Engineer: The target is 2-amino-4-hydroxy-6-hydroxymethyldihydropteridine pyrophosphokinase from Prevotellaceae, possibly just one domain of it: MFDKTKLVVAFGSNFEPKINIAKAKQRLSSAFETIKFSSEIWTDPINIKSEKFINCIAIAETSSDLNSVLHNLKEIEDECGNTIQKRKSGKVTMDVDILKYGDVIMHEDDWKRQYIIQLLKELNINIK

The starting design is a 64-residue minibinder: SREALRRLLAKMERLHDSNTSAAERLIAAGGEGQRRPRRMIEVQQKVAAYLAEKIREAREELAR

Folding the sequences together gives this model.
Amino acid sequence: MFDKTKLVVAFGSNFEPKINIAKAKQRLSSAFETIKFSSEIWTDPINIKSEKFINCIAIAETSSDLNSVLHNLKEIEDECGNTIQKRKSGKVTMDVDILKYGDVIMHEDDWKRQYIIQLLKELNINIK
Amino acid sequence: SREALRRLLAKMERLHDSNTSAAERLIAAGGEGQRRPRRMIEVQQKVAAYLAEKIREAREELAR
């Protein structure tokens, strides 16, 4: 418990997505020492009319507490230029969400989506 | 060992309090109405709930 915690994050972009995904990967690699990325895949937007997304999943380990992790992820979204105004126009420069923090699983409904299942298999990540 | 369990319990209690305090600060700042703070609150509260259960289990074990 007081060593390292496994972290699984999903991230995606539909606005300059190749540039923003590459930027997010660089920042995630700087924030976490042991990190692995899935393939990047194109997906259709859900619930919004917009350009296609590139999505990717990362698995990492961290000795940082949750609040420090959340701060780093927020900074990555901000550095990619994520704003409320862009989101209202259907532009998502970068969304970074925690799927798993240690034994705690987030967004369980998202784990049912086909691309999430595919990318988790690439990284040999078990849901439970 | 019981000593290792006591150290773990103390750490879990500190982390539980840290996560609940952080979520409360974001809620007080109106964060539930914004996507990013709302996601942060959700993660903090879910991790805190997990810790509360593990704290209960550890306290029961130490009381035996």

How does it sit?

Analyst: Every structure and effect on binding here comes from a model, with no assay behind it. The binder's second helix makes most of the contacts. Its Arg35, Arg36 and Arg39 face an acidic patch that includes the target's Glu77, Asp95 and Asp97. Further along, Met40 through Tyr50 cover the target's Leu66, Leu70, Val104 and Met106. The first helix reaches the target's Met1, Phe2 and Asn67.

Engineer: How would M40I change the binder's engagement with the target?

Analyst: It sharply weakens predicted engagement. Met40 rests against the target's Leu70, and with isoleucine the model finds no reliable pose. Branching beside the backbone may fit poorly where a flexible chain lay.

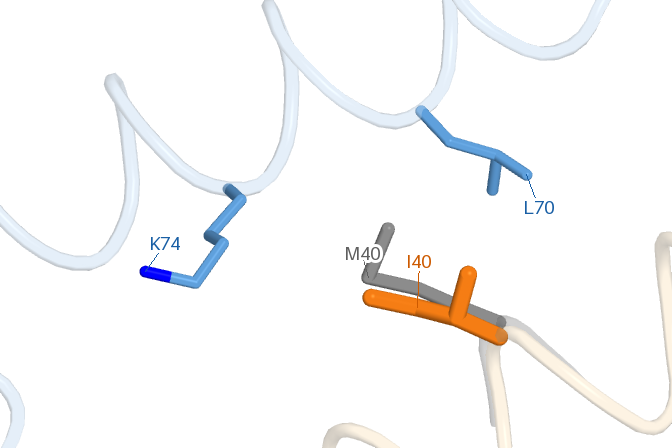
M40I near the target's Leu70 and Lys74, with the old side chain gray, the new one orange and target residues blue. These views use one predicted model apiece and draw its polar contacts as dashes; the text follows the consensus of the predictions, so the two can differ.

Engineer: What is the expected binding outcome of S18I+Y50W?

Analyst: Probably much diminished binding. Ser18 hydrogen-bonds to the target's Asn67, and Tyr50 to its Asp103. Both hydroxyls give way to bulkier groups and the placement becomes uncertain, but neither mutation can be blamed alone.

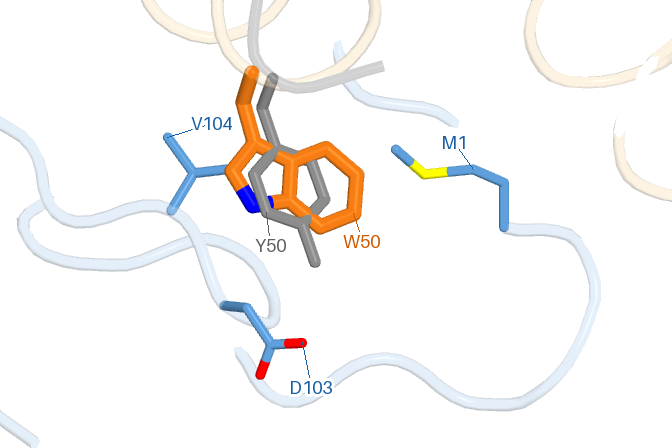
Y50W beside the target's Met1, Asp103 and Val104.

Engineer: Assess whether Q44I damages binding.

Analyst: It does; predicted binding suffers badly. Gln44 hydrogen-bonds to the target's Asn67 while leaning on Leu70. Isoleucine can't supply that bond, which may be why no dependable pose emerges.

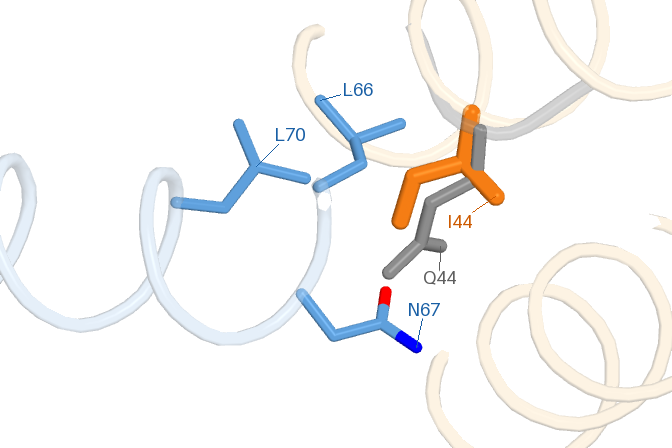
Q44I laid onto the earlier pose, with the target's Leu66, Asn67 and Leu70.

Engineer: Is Y50T harmful or helpful?

Analyst: Very harmful, the model suggests, and the docking becomes unclear. Tyr50 lies across the target's Asp103 and Val104. Threonine keeps a hydroxyl but probably lacks the reach and surface of the ring.

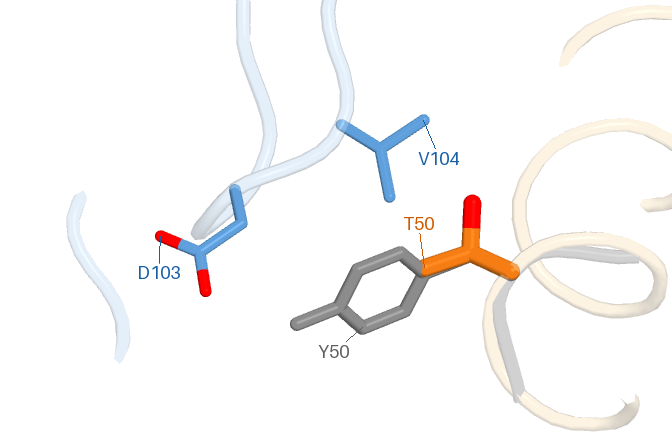
Y50T laid onto the earlier pose, with the target's Asp103 and Val104.

Engineer: How would K11R change engagement?

Analyst: It leaves predicted engagement about the same. Lys11 bonds to the backbone of the target's Met1 and touches Phe2, whereas arginine only grazes Asp3. The binder's Leu8 and Met12 leave Met1, while its Arg36 gains a hydrogen bond to the target's Val96 backbone. Those shifts may offset each other, and the starting design remains the current lead.

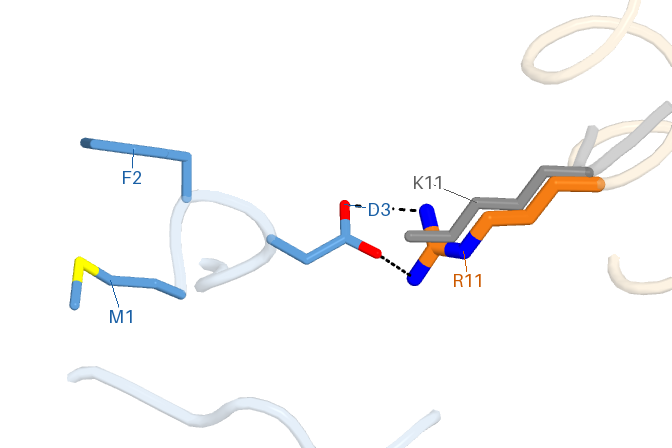
K11R near the target's Met1, Phe2 and Asp3.

Engineer: What should we expect from S18T?

Analyst: Probably diminished binding, with no trustworthy pose. Threonine could in principle keep Ser18's bond to the target's Asn67, so I suspect its extra methyl is awkward there.

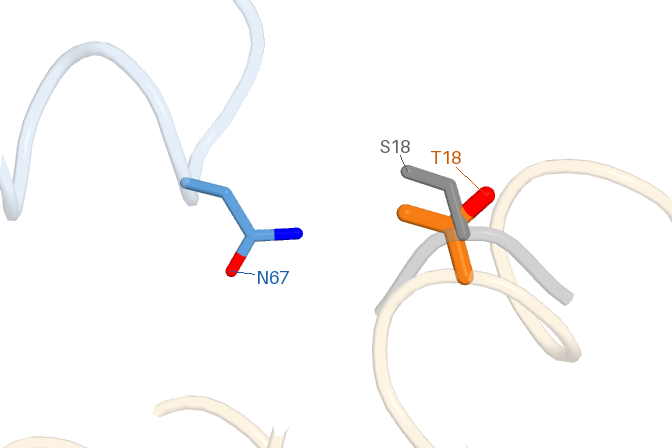
S18T beside the target's Asn67.

Engineer: Does Q44V damage binding?

Analyst: It does, severely, in the prediction, and again the placement is unresolved. Like isoleucine, valine is branched and nonpolar. Both results suggest that the target's Asn67 wants a long polar partner here.

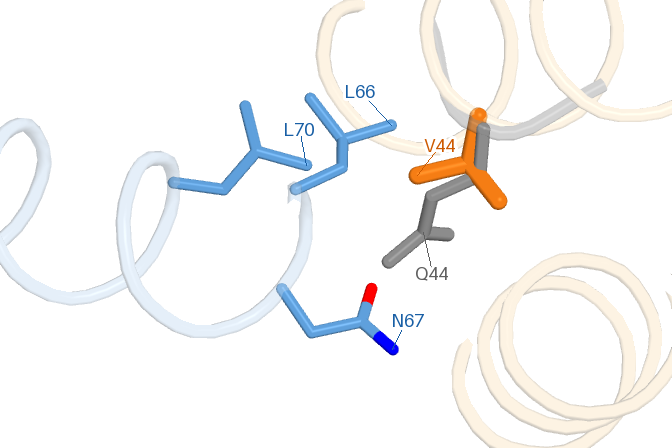
Q44V laid onto the earlier pose, with the target's Leu66, Asn67 and Leu70.

Engineer: Is Q34E harmful or helpful?

Analyst: Helpful, by the model's account, so it becomes the current lead. Gln34, in the binder's loop, has no steady contact, and glutamate only brushes the target's Ile84. The binder's Arg36 now meets the target's Leu73 and Val96 backbone and escapes the like charge of Lys74, while Leu8 and Met12 release Met1. Most of that also happens with K11R, so the contacts don't fully explain the gain.

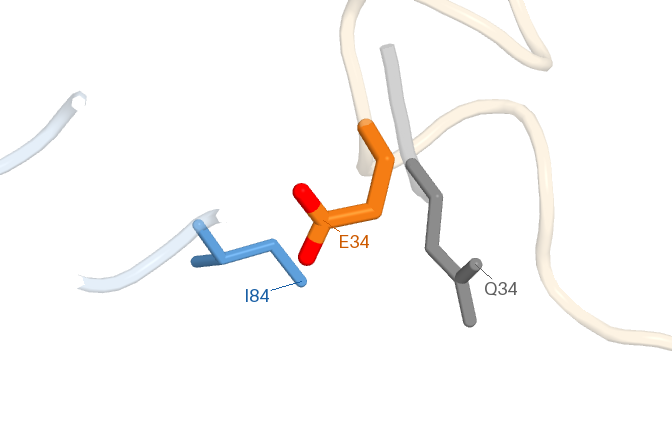
Q34E near the target's Ile84.

Engineer: How would K11E+A22L change the current lead's engagement?

Analyst: It greatly weakens modelled engagement, leaving no convincing pose. Lys11 lies against the target's Phe2, and Ala22 just reaches Asn67. Either the charge reversal or the added bulk could be responsible.

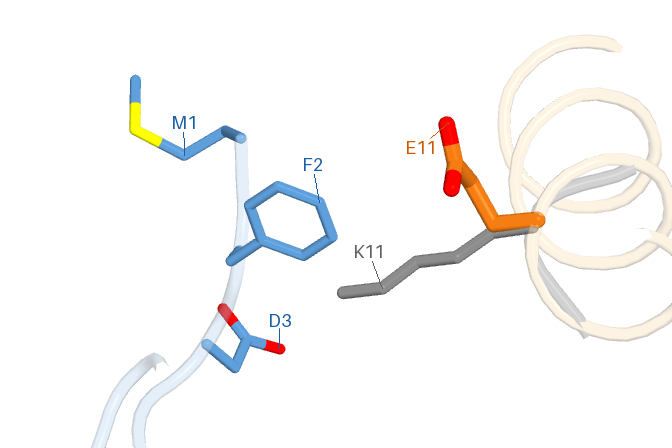
K11E laid onto the earlier pose, with the target's Met1, Phe2 and Asp3.

Engineer: What is the expected outcome of S21A?

Analyst: Probably far poorer binding, with the docking in doubt. The binder's Ser21 has no lasting contact with the target, so the interface offers no explanation.

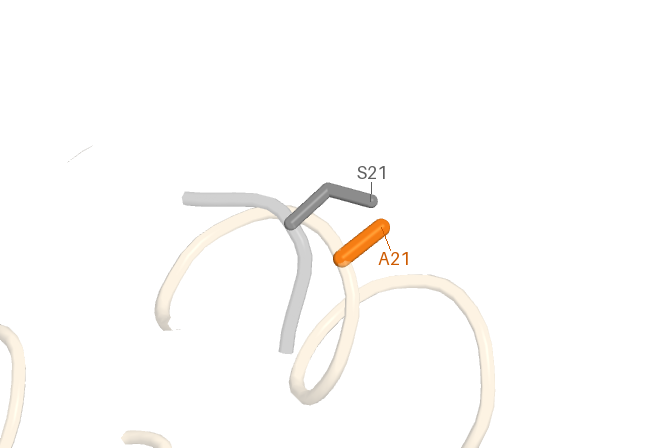
S21A, with no target residue close enough to be drawn.

Engineer: Assess whether R36K+K46Q damages binding.

Analyst: It does; computed binding falls steeply and no clear pose survives. Arg36 bonds to the backbones of the target's Leu70 and Val96 and forms a salt bridge with Glu77, a network lysine would struggle to copy. Glutamine can't keep Lys46's salt bridge with the target's Glu108. Either loss could matter.

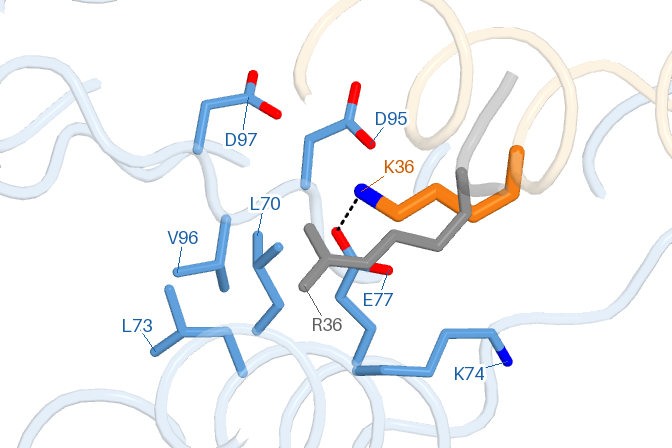
R36K among target residues including Leu70, Glu77 and Val96.

Engineer: Is V43L harmful or helpful?

Analyst: Harmful, going by the prediction. Leucine keeps Val43's contacts with the target's Leu66 and Met106 and adds Ile98. But the binder's Arg36 loses Leu73 and its Lys46 loses Glu108, so the larger side chain may nudge the helix out of place.

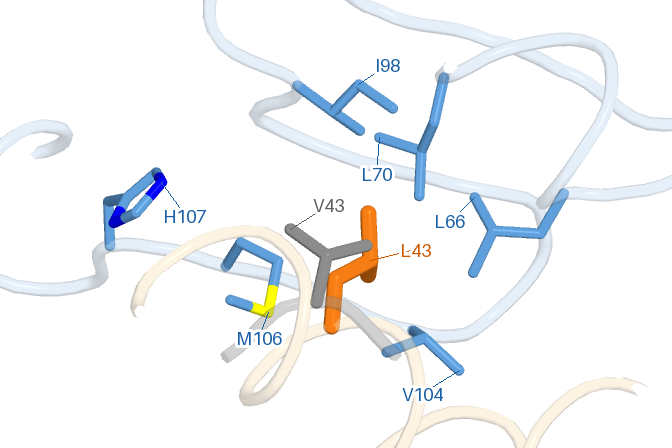
V43L among target residues including Leu66, Ile98 and Met106.

Engineer: How would K46Y change engagement?

Analyst: It weakens predicted engagement a great deal, and the pose is unsettled. Lys46 runs along the target's Val104 and Met106, bonds to the Ile105 backbone and pairs with Glu108. A rigid, neutral ring presumably can't do all that.

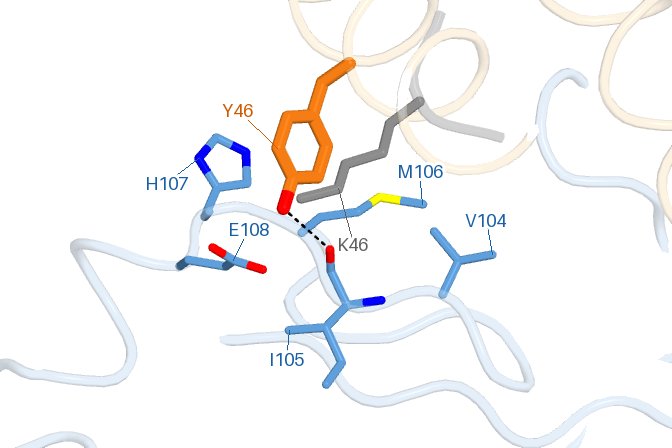
K46Y beside the target's Val104 through Glu108.

Engineer: What is the expected outcome of R39I?

Analyst: Probably much weaker binding. In the current lead, Arg39 rests on the target's Asp97 and hydrogen-bonds to His107. Short, nonpolar isoleucine seems ill suited to those polar neighbours, and the model can't place it reliably.

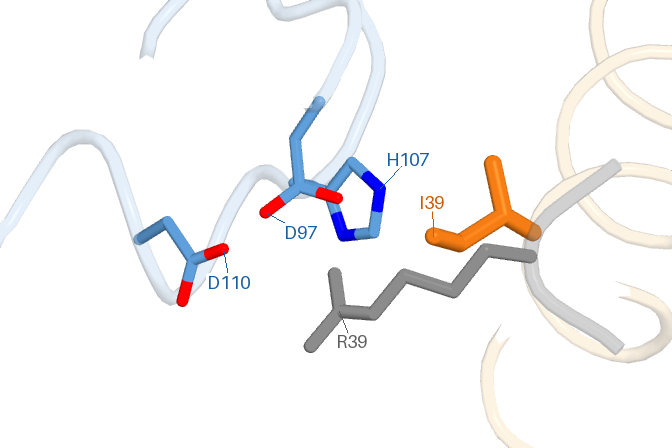
R39I near the target's Asp97, His107 and Asp110.

Engineer: Does E34L+R39Y damage binding?

Analyst: It does; predicted binding suffers. Leu34 skims the target's Ile84 as glutamate did. Tyr39 keeps Asp97 but trades His107 for packing and a backbone bond at Ile98. The binder's Arg35 and Gln44 gain contacts, while Lys46 loses its salt bridge. The two mutations can't be separated, but new contacts evidently don't guarantee a gain.

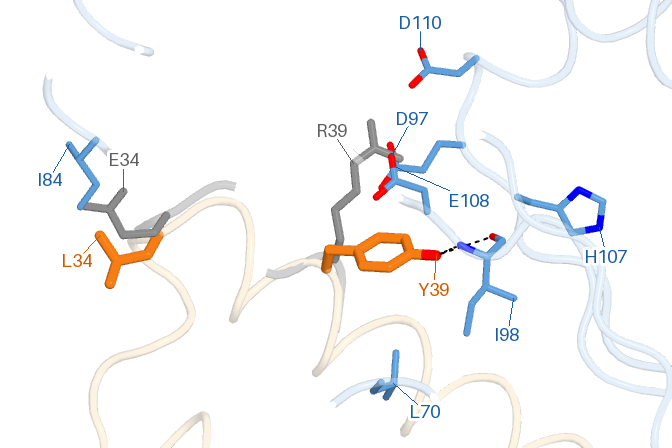
E34L+R39Y with target residues including Ile84, Asp97, Ile98 and His107.

Engineer: Is A22S+V43A harmful or helpful?

Analyst: Very helpful, according to the model, and both enter the current lead. Ser22 turns a glancing contact with the target's Asn67 into a hydrogen bond. Ala43 keeps Met106 and exchanges Leu66 for Leu70, though the binder's Lys46 loses its bond to the Ile105 backbone. A smaller residue may seat the helix better, which would fit the leucine result, but neither mutation is tested alone.

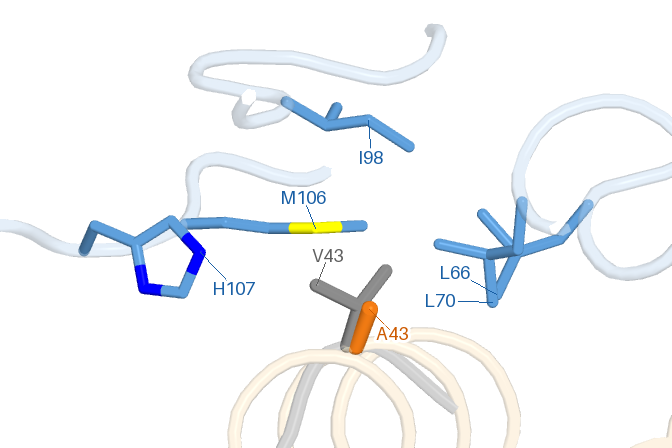
V43A among target residues including Leu66, Leu70 and Met106.

Engineer: How would M40E change engagement?

Analyst: It strengthens predicted engagement and joins the current lead. Glutamate lies on the target's Leu70 as methionine did. The binder's Leu8 and Met12 pick up Phe2, while Ala43 loses Leu70 and Arg39 nears the target's like-charged Arg113. Unlike isoleucine, glutamate is unbranched near the backbone, which may preserve the fit. Its charge could suit the target's nearby Lys74, but no salt bridge appears.

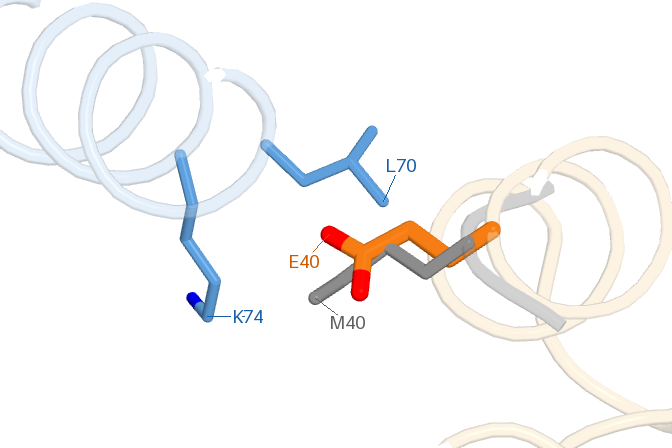
M40E near the target's Leu70 and Lys74.

Engineer: What should we expect from Y50S?

Analyst: Probably diminished binding. Tyr50 covers the target's Met1, Asp103 and Val104 and bonds to Asp103, whereas serine scarcely reaches the latter two. As with threonine, a hydroxyl without the ring seems insufficient.

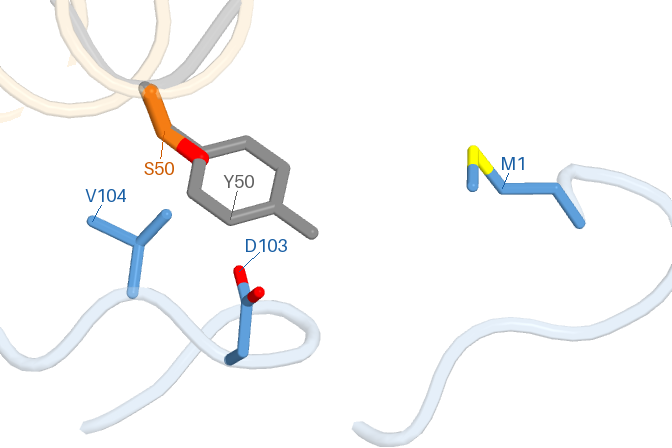
Y50S near the target's Met1, Asp103 and Val104.

Engineer: Assess whether R35E+E40D damages binding.

Analyst: It does; predicted binding suffers heavily. Glu35 gains a salt bridge with the target's Arg87, but gives up Arg35's bridges to Asp95 and Asp97 and sets a negative charge beside Asp95. Asp40 still touches Leu70, while the binder's Arg36 loses its hold on the Leu70 backbone, Leu73 and Lys74. The charge reversal is a plausible cause, though the shorter Asp40 may contribute.

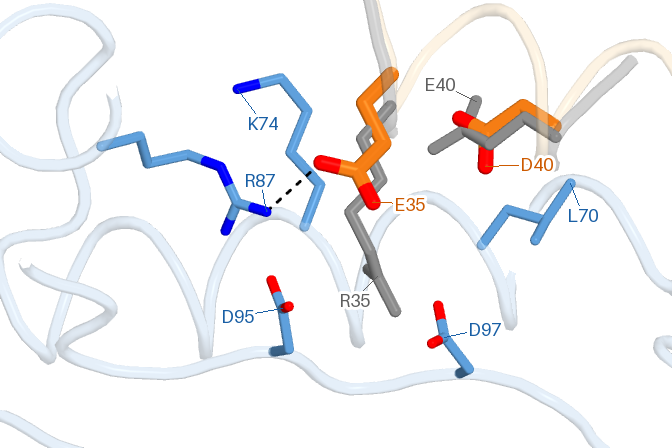
R35E+E40D with the target's Leu70, Lys74, Arg87, Asp95 and Asp97.

Engineer: Which design comes out best overall?

Analyst: The one carrying A22S+Q34E+M40E+V43A, whose interface is confidently modelled and whose predicted binding is far better than the start's: SREALRRLLAKMERLHDSNTSSAERLIAAGGEGERRPRREIEAQQKVAAYLAEKIREAREELAR

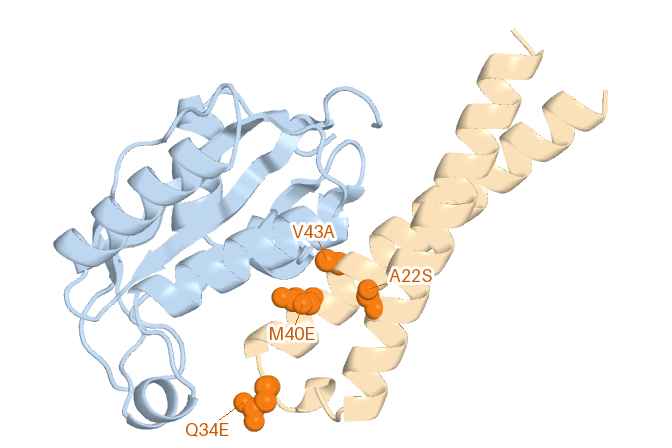
The final complex, with the target pale blue, the binder pale orange and side chains that differ from the start as orange spheres.

Engineer: So what does this target want from a binder?

Analyst: The predictions favor arginines at binder positions 35, 36 and 39, facing the target's Glu77, Asp95, Asp97 and Asp110, and Lys46 facing its Glu108. Over the target's Leu66, Leu70, Val104 and Met106, they favor a long, flexible side chain such as glutamate at 40, a small one at 43, and Tyr50 reaching on to Asp103. The target's Asn67 takes polar partners: Gln44, Ser18 and Ser22. Glu34 and Ser21 are also preferred, for unclear reasons. The evidence for 22, 35, 36 and alanine at 43 comes from paired mutations, so it is less certain.

The predictions disfavor branching beside the backbone at 18, 39, 40 and 44, extra bulk at 43, a ring in place of Lys46, and small replacements for Tyr50.